# Mutations at the interface of a minibinder and a Leptospira DUF3293 protein

The target was a DUF3293 domain-containing protein from Leptospira.

Target sequence: MTEFTQAYLSTLYKVEGLTDPIQLGKKNPELDTILTKYNHENWCFMTAWNPHSNLLDLATNRKRNEDLLSEIKTTAKYIVLNGVGESPDVSWSEESFLVLGIDKDTAQYLARKYEQNAIVIGVREGISELVMVQ

Starting binder: SHAEALALYRRELLEKSRLFDRLYEAQKGDPGFYGYADELINILVEMYEGIEDSAASRDPREREEYLRAARDAARRFGEVVRELLAR

Backbone model:
Amino acid sequence: MTEFTQAYLSTLYKVEGLTDPIQLGKKNPELDTILTKYNHENWCFMTAWNPHSNLLDLATNRKRNEDLLSEIKTTAKYIVLNGVGESPDVSWSEESFLVLGIDKDTAQYLARKYEQNAIVIGVREGISELVMVQ
Amino acid sequence: SHAEALALYRRELLEKSRLFDRLYEAQKGDPGFYGYADELINILVEMYEGIEDSAASRDPREREEYLRAARDAARRFGEVVRELLAR
């Protein structure tokens, strides 16, 4: 899909254990509490689904996420929570991960490897930002 | 009216988002592009937030302040695009 930015702007980034979804440009106090609990400052919300916004079938997307999760877990310092990025009307939905403890450069590397257009990042007590993958 | 203003800004945001997608596709891979890309996308976030915060508010003063923020973001988007294209 060559028209992707509008979808990103309205996306709700939902996380297991959060009542309020992460939203671009906003702070999330529940997320800050979780970061403090796990003694982490940095986070990234990412997925391996639908590389470059090209829709794939469910089995392929889940296999891609299994591979991403396996790679994330080779580094024991990260905390990974299950999430989903979805439109407000749920016309599309992508299974995703909230990864705590990951720095921007590592998140960019993984996102590029899994052919994603963008990721959402932030720091404790900061706003969430959309970062285009180089 | 407020509803009409929201509709106009939402259409403008969609048009700018589509422009950004075209710029991204045309310029991805150029190292000099990515500073502009990050700036442009986050301006679009500001525009989106202004529109949606205005739509959610019941206070006429707040509604105008949020729409003003969206309008200012739209202006800055155009300025950054012109800088990008002129480089």

All structures and changes in binding were predicted computationally, and none was confirmed by measurement.

## The binder's first two helices

Round 1 combined Leu13Ile, Leu44Tyr and Asp53Gln, which sharply lowered predicted binding. Both binder leucines had rested against target Leu9, and binder Asp53 had formed a salt bridge with target Lys26. The variant could not be placed reliably on the target, and no single mutation could be blamed.

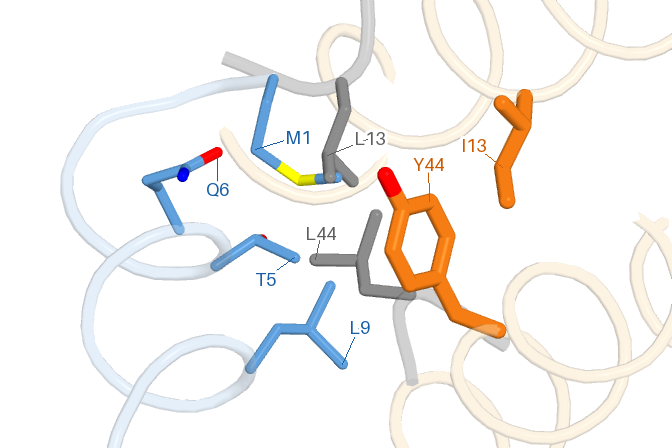
Leu44Tyr and Leu13Ile near target Thr5, Gln6 and Leu9, with old side chains in gray, new ones in orange and target residues in blue. These views use one predicted model apiece and draw its polar contacts as dashes; the text follows the consensus of the predictions, so the two can differ.

Round 2 introduced Leu13Lys, Ile41Phe and Tyr48Ile, giving a binder predicted to be impaired. The phenylalanine kept the isoleucine's contacts with target Thr5, Leu130 and Met132 and added Tyr8, Leu9 and Leu24. However, binder position 13 left target Leu9, position 48 lost target Ser10, and the first helix lost polar bonds to target Glu3 and Gln6. These losses may have outweighed the extra packing.

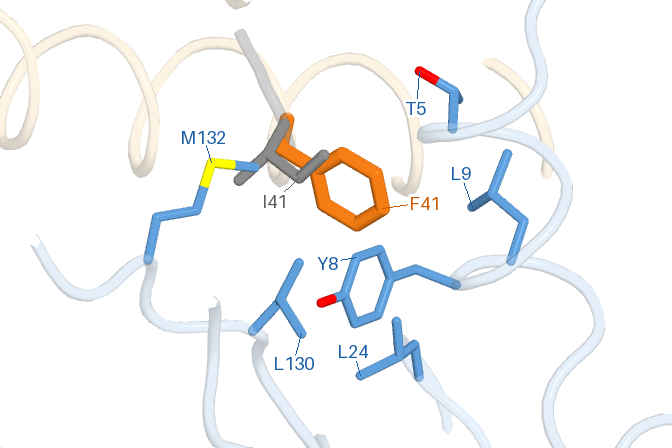
Ile41Phe among target Thr5, Tyr8, Leu9, Leu24, Leu130 and Met132.

With Glu25Asp, Tyr34Trp and Tyr48Asn in round 3, the modelled grip was about the same. Binder position 25 still only grazed target Phe4. The tryptophan stayed against target Gln134 and added a hydrogen bond through its own backbone, while the asparagine gave up most of the packing on target Leu9 and Ser10. Gains and losses may have cancelled, and the starting design remained the baseline.

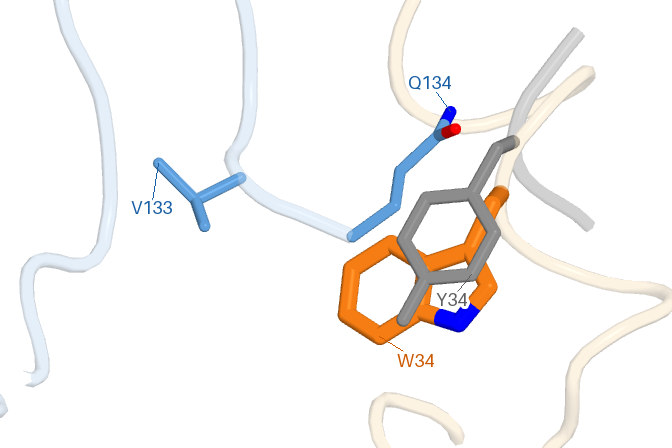
Tyr34Trp beside target Val133 and Gln134.

## Contacts with the target's two ends

In round 4, with Asp21Ala, Asp38Glu and Ile41Val, predicted binding fell steeply. Binder Asp21 had hydrogen-bonded to target Phe4 and Thr5, and binder Asp38 to the backbone of target Met132, beside the hydrophobic contacts of binder Ile41. No dependable complex emerged, leaving the three effects unresolved.

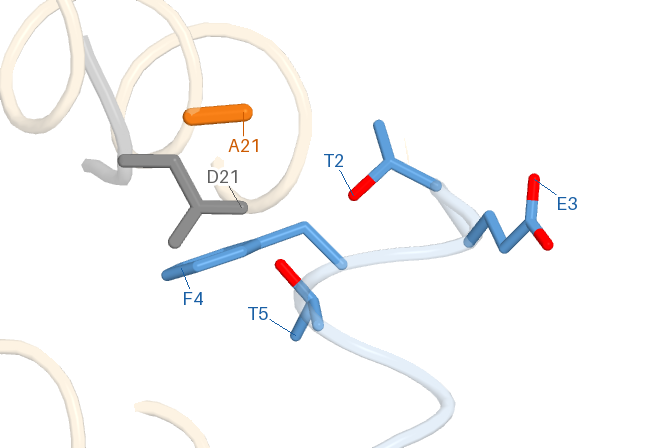
Asp21Ala beside target Thr2, Glu3, Phe4 and Thr5.

The round 5 variant, Asp21Glu with Tyr34Glu and Asp53Asn, was classed as lowering predicted affinity. Binder Glu21 preserved the aspartate's hydrogen bonds. Binder position 34 traded packing on target Gln134 for a hydrogen bond to target Gln108, and the salt bridge to target Lys26 passed from binder position 53 to Glu49. Lost nonpolar packing, including that of binder Phe20 on target Met132, may have contributed.

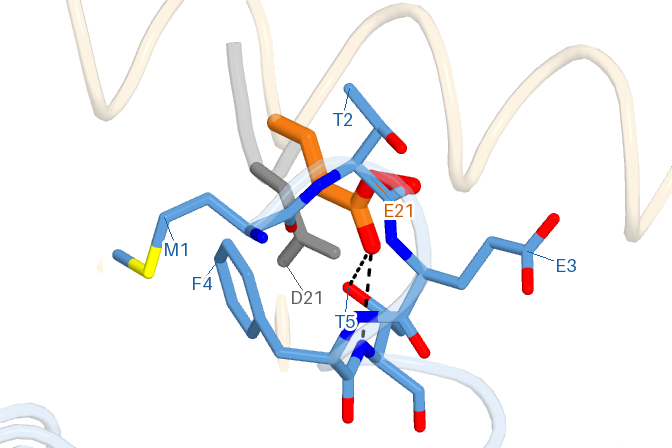
Asp21Glu beside target Thr2, Glu3, Phe4 and Thr5.

Round 6 indicated that Asp38Thr, Val45Ile and Arg63Gln together would probably improve binding. The threonine kept the hydrogen bond to the backbone of target Met132, the isoleucine offered a larger nonpolar side chain to target Leu9 and Leu24, and binder position 63 remained outside the interface. Binder Gly29 and Tyr34 gained contacts with target Gln134 and Met132, respectively, although a few contacts were lost elsewhere. No mutation could be credited alone, and all three entered the baseline.

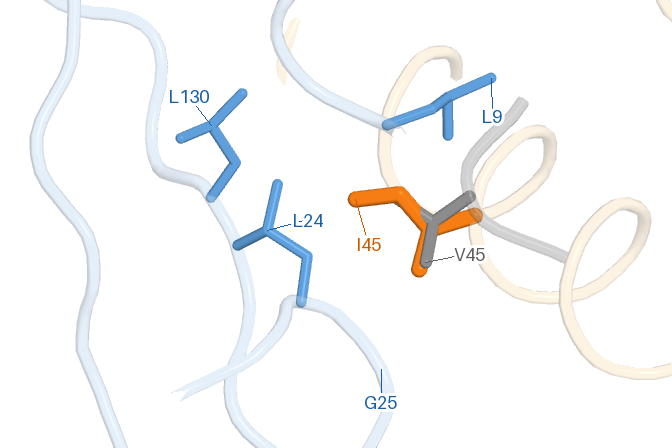
Val45Ile near target Leu9, Leu24, Gly25 and Leu130.

In round 7, Leu14Thr, Tyr24Gly and Leu44Lys greatly reduced predicted binding, and no credible binding mode was found. Binder Leu14 had touched target Gln6, binder Tyr24 had covered target Phe4 and Met132, and binder Leu44 had grazed target Thr5 and Leu9. Glycine removed an aromatic ring and tends to destabilize helices, one plausible cause among several.

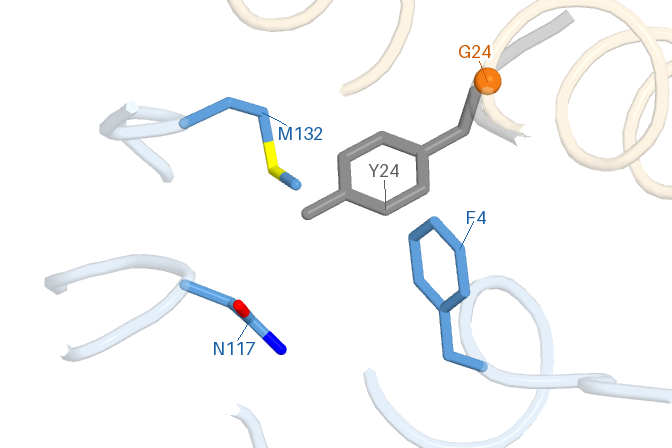
Tyr24Gly, laid onto the earlier design's pose, near target Phe4, Asn117 and Met132.

Round 8 tested Ser17Tyr, Tyr34His and Thr38Asn, and the prediction was a severely impaired binder with no trustworthy placement. Binder Ser17 had sat against target Thr5 and Gln6, where a tyrosine might have been too bulky. The other two mutations altered residues along the target's C-terminal segment and could equally have been responsible.

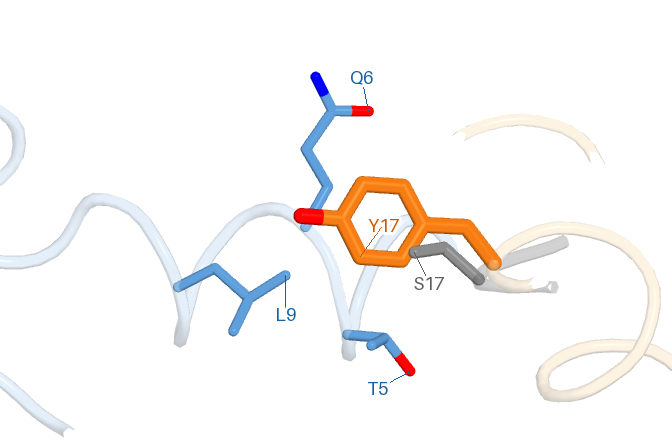
Ser17Tyr near target Thr5, Gln6 and Leu9.

With Asp21Asn alone in round 9, the binder was predicted to hold the target less well. The asparagine lost the hydrogen bonds to target Thr5 and only brushed the surface, while binder Leu14 and Ser17 lost target Gln6. A carboxylate suits the exposed backbone NH groups at the start of a helix, and the amide may have fitted this site less well.

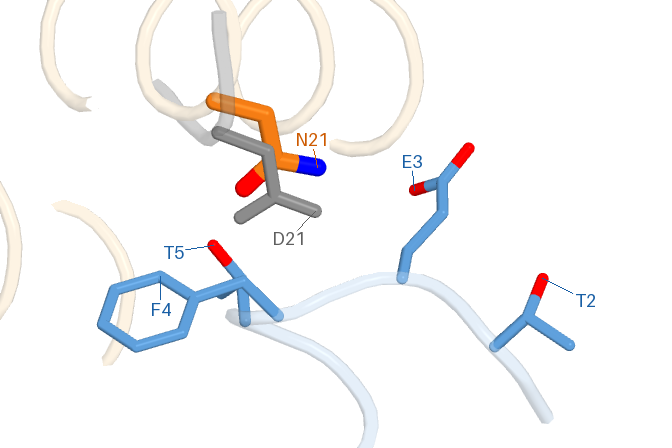
Asp21Asn beside target Thr2, Glu3, Phe4 and Thr5.

In round 10, Ile41Thr alone sent predicted binding far down. The threonine still touched target Leu130 and Met132 and also reached Phe4, but binder Leu14 and Ser17 again lost target Gln6. Placing a smaller, polar side chain in this hydrophobic patch was probably costly.

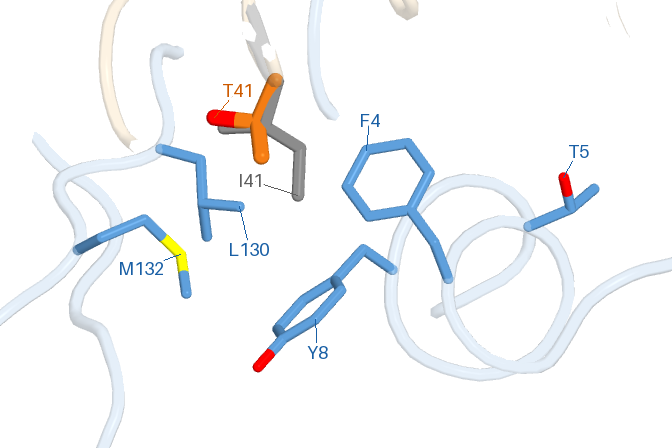
Ile41Thr near target Phe4, Leu130 and Met132.

The round 11 variant, Leu14Glu with Asp21Glu and Ile45Val, preserved predicted affinity. Binder position 14 left target Gln6, as did Ser17, but Glu21 kept the hydrogen bonds to target Thr5 and Val45 still met target Leu9 and Leu24. Loss of the Gln6 contacts therefore seemed insufficient to explain the two preceding results.

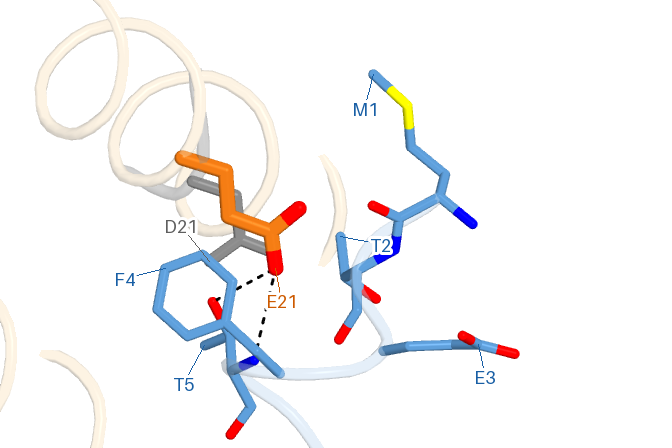
Asp21Glu near target Thr2, Phe4 and Thr5.

## The target's Leu24 loop and first helix

Round 12 suggested that Glu12Gln, Ser17Ala and Ile45Val would leave binding essentially untouched. Binder position 12 made no lasting contact, the alanine kept target Thr5 but lost Gln6, and the valine retained target Leu9 and Leu24. Either branched side chain appeared adequate at binder position 45, and the baseline was unchanged.

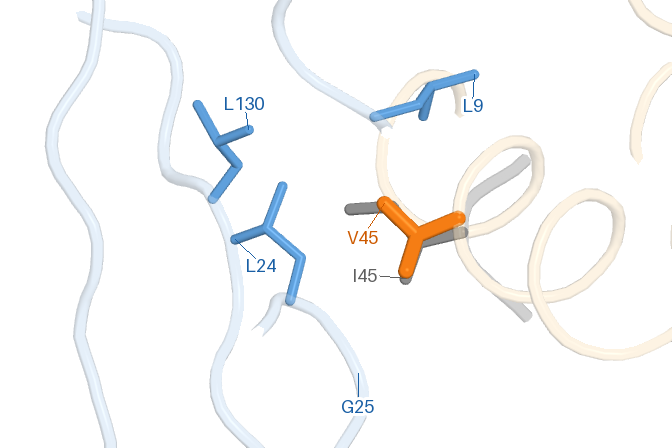
Ile45Val near target Leu9, Leu24, Gly25 and Leu130.

In round 13, Glu49Asn raised predicted binding. The glutamate had lain against target Gly25 and formed a salt bridge with target Lys26. The shorter, neutral asparagine stayed against that lysine and hydrogen-bonded to the backbone of target Leu24, while binder Phe20 and Tyr48 gained target Thr5 and Ser10, respectively. A backbone bond may have seated the helix better than an exposed salt bridge did. This variant became the baseline.

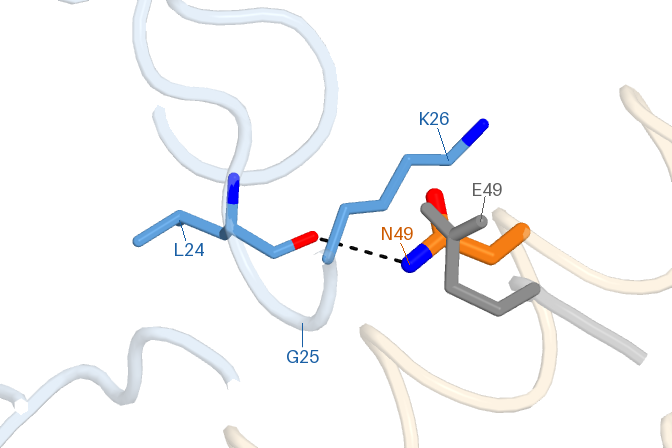
Glu49Asn beside target Leu24, Gly25 and Lys26.

Round 14 tested Asp21Leu, and the computed verdict was an equivalent binder. The leucine lost the hydrogen bonds to target Thr5 and kept only the contact with target Phe4. Nonpolar packing may have compensated, but the contacts did not fully explain why leucine was tolerated here when asparagine had not been in the earlier baseline.

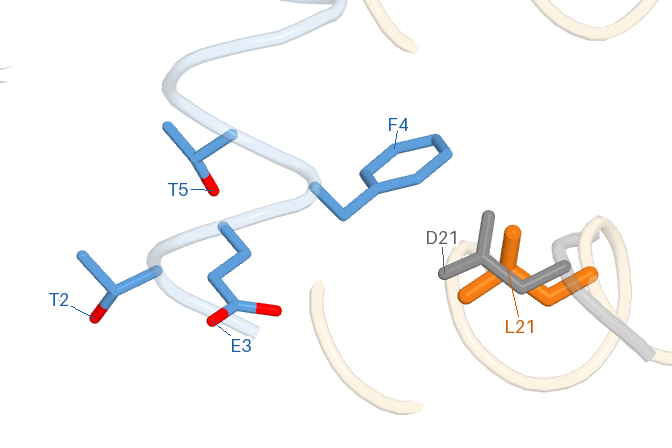
Asp21Leu beside target Thr2, Glu3, Phe4 and Thr5.

## The flanks of the interface

With Ala37Lys in round 15, the modelled grip was far weaker. The lysine kept the alanine's contact with target Met132 and added a hydrogen bond to the backbone of target Val133. However, binder Gly29 lost its bond to target Gln134, and binder Tyr34 lost target Met132 and Val133. The long, charged side chain probably displaced the target's tail.

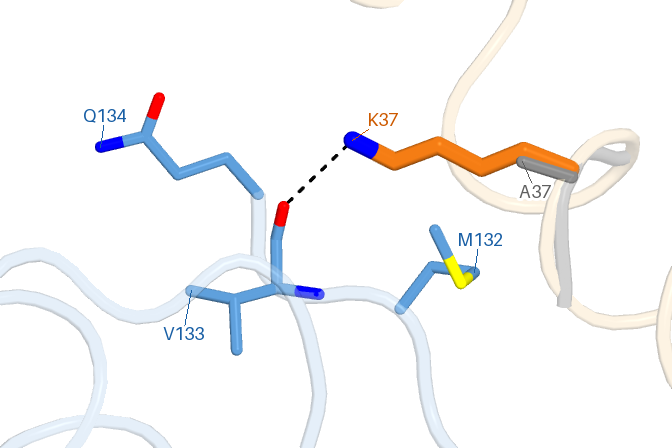
Ala37Lys beside target Met132, Val133 and Gln134.

In round 16, with Ser17Ile, Tyr66Phe and Arg82Asp, predicted binding held steady. The isoleucine exchanged the hydrogen bond to target Gln6 for broader packing that reached target Thr2 and Leu9, while several neighboring contacts with target Thr5 were lost. The other two mutations lay on the binder's third helix, outside the interface. None was carried forward.

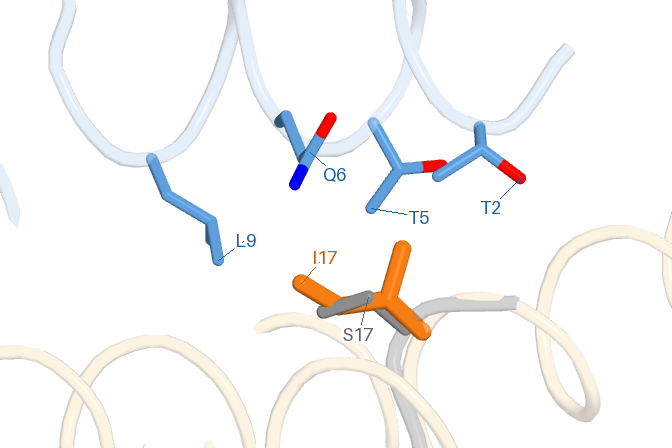
Ser17Ile near target Thr2, Thr5, Gln6 and Leu9.

## The complex as a whole

The best design was that of round 13, carrying Asp38Thr, Val45Ile, Glu49Asn and Arg63Gln. Its interface was modelled with confidence, and it was predicted to bind far better than the starting design.

Final binder: SHAEALALYRRELLEKSRLFDRLYEAQKGDPGFYGYATELINILIEMYNGIEDSAASRDPREQEEYLRAARDAARRFGEVVRELLAR

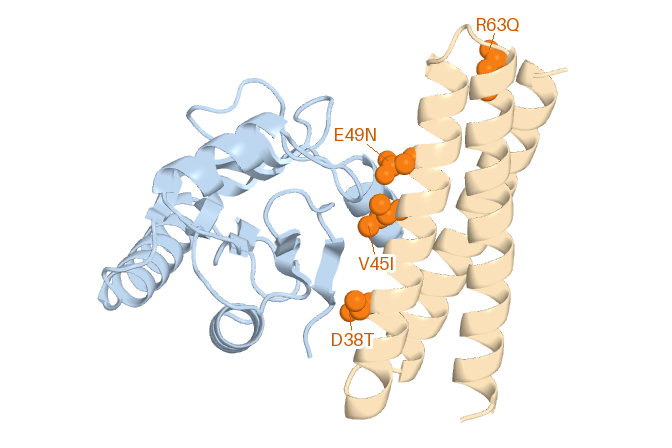
The final complex, with the target in pale blue, the binder in pale orange and side chains that differ from the start as orange spheres.

The predictions favored a nonpolar center: binder Ile41 against target Leu130 and Met132, isoleucine or valine at binder position 45 against target Leu9 and Leu24, and a small Ala37 beside target Met132. Binder Leu13 covered target Leu9, while the aromatic Phe20, Tyr24 and Tyr34 covered target Phe4 and the C-terminal tail, although none was tested alone.

Around this center, the favored design bonded to the target's backbone, with binder Asn49 reaching Leu24, binder Thr38 reaching Met132 and binder Asp21 reaching Thr5. Binder position 21 also tolerated glutamate or leucine, and position 17 tolerated alanine or isoleucine within combined mutations. The clearest predicted liabilities in the binder were threonine at position 41, lysine at 37 and, less severely, asparagine at 21. Added contacts were no advantage when neighboring packing was lost.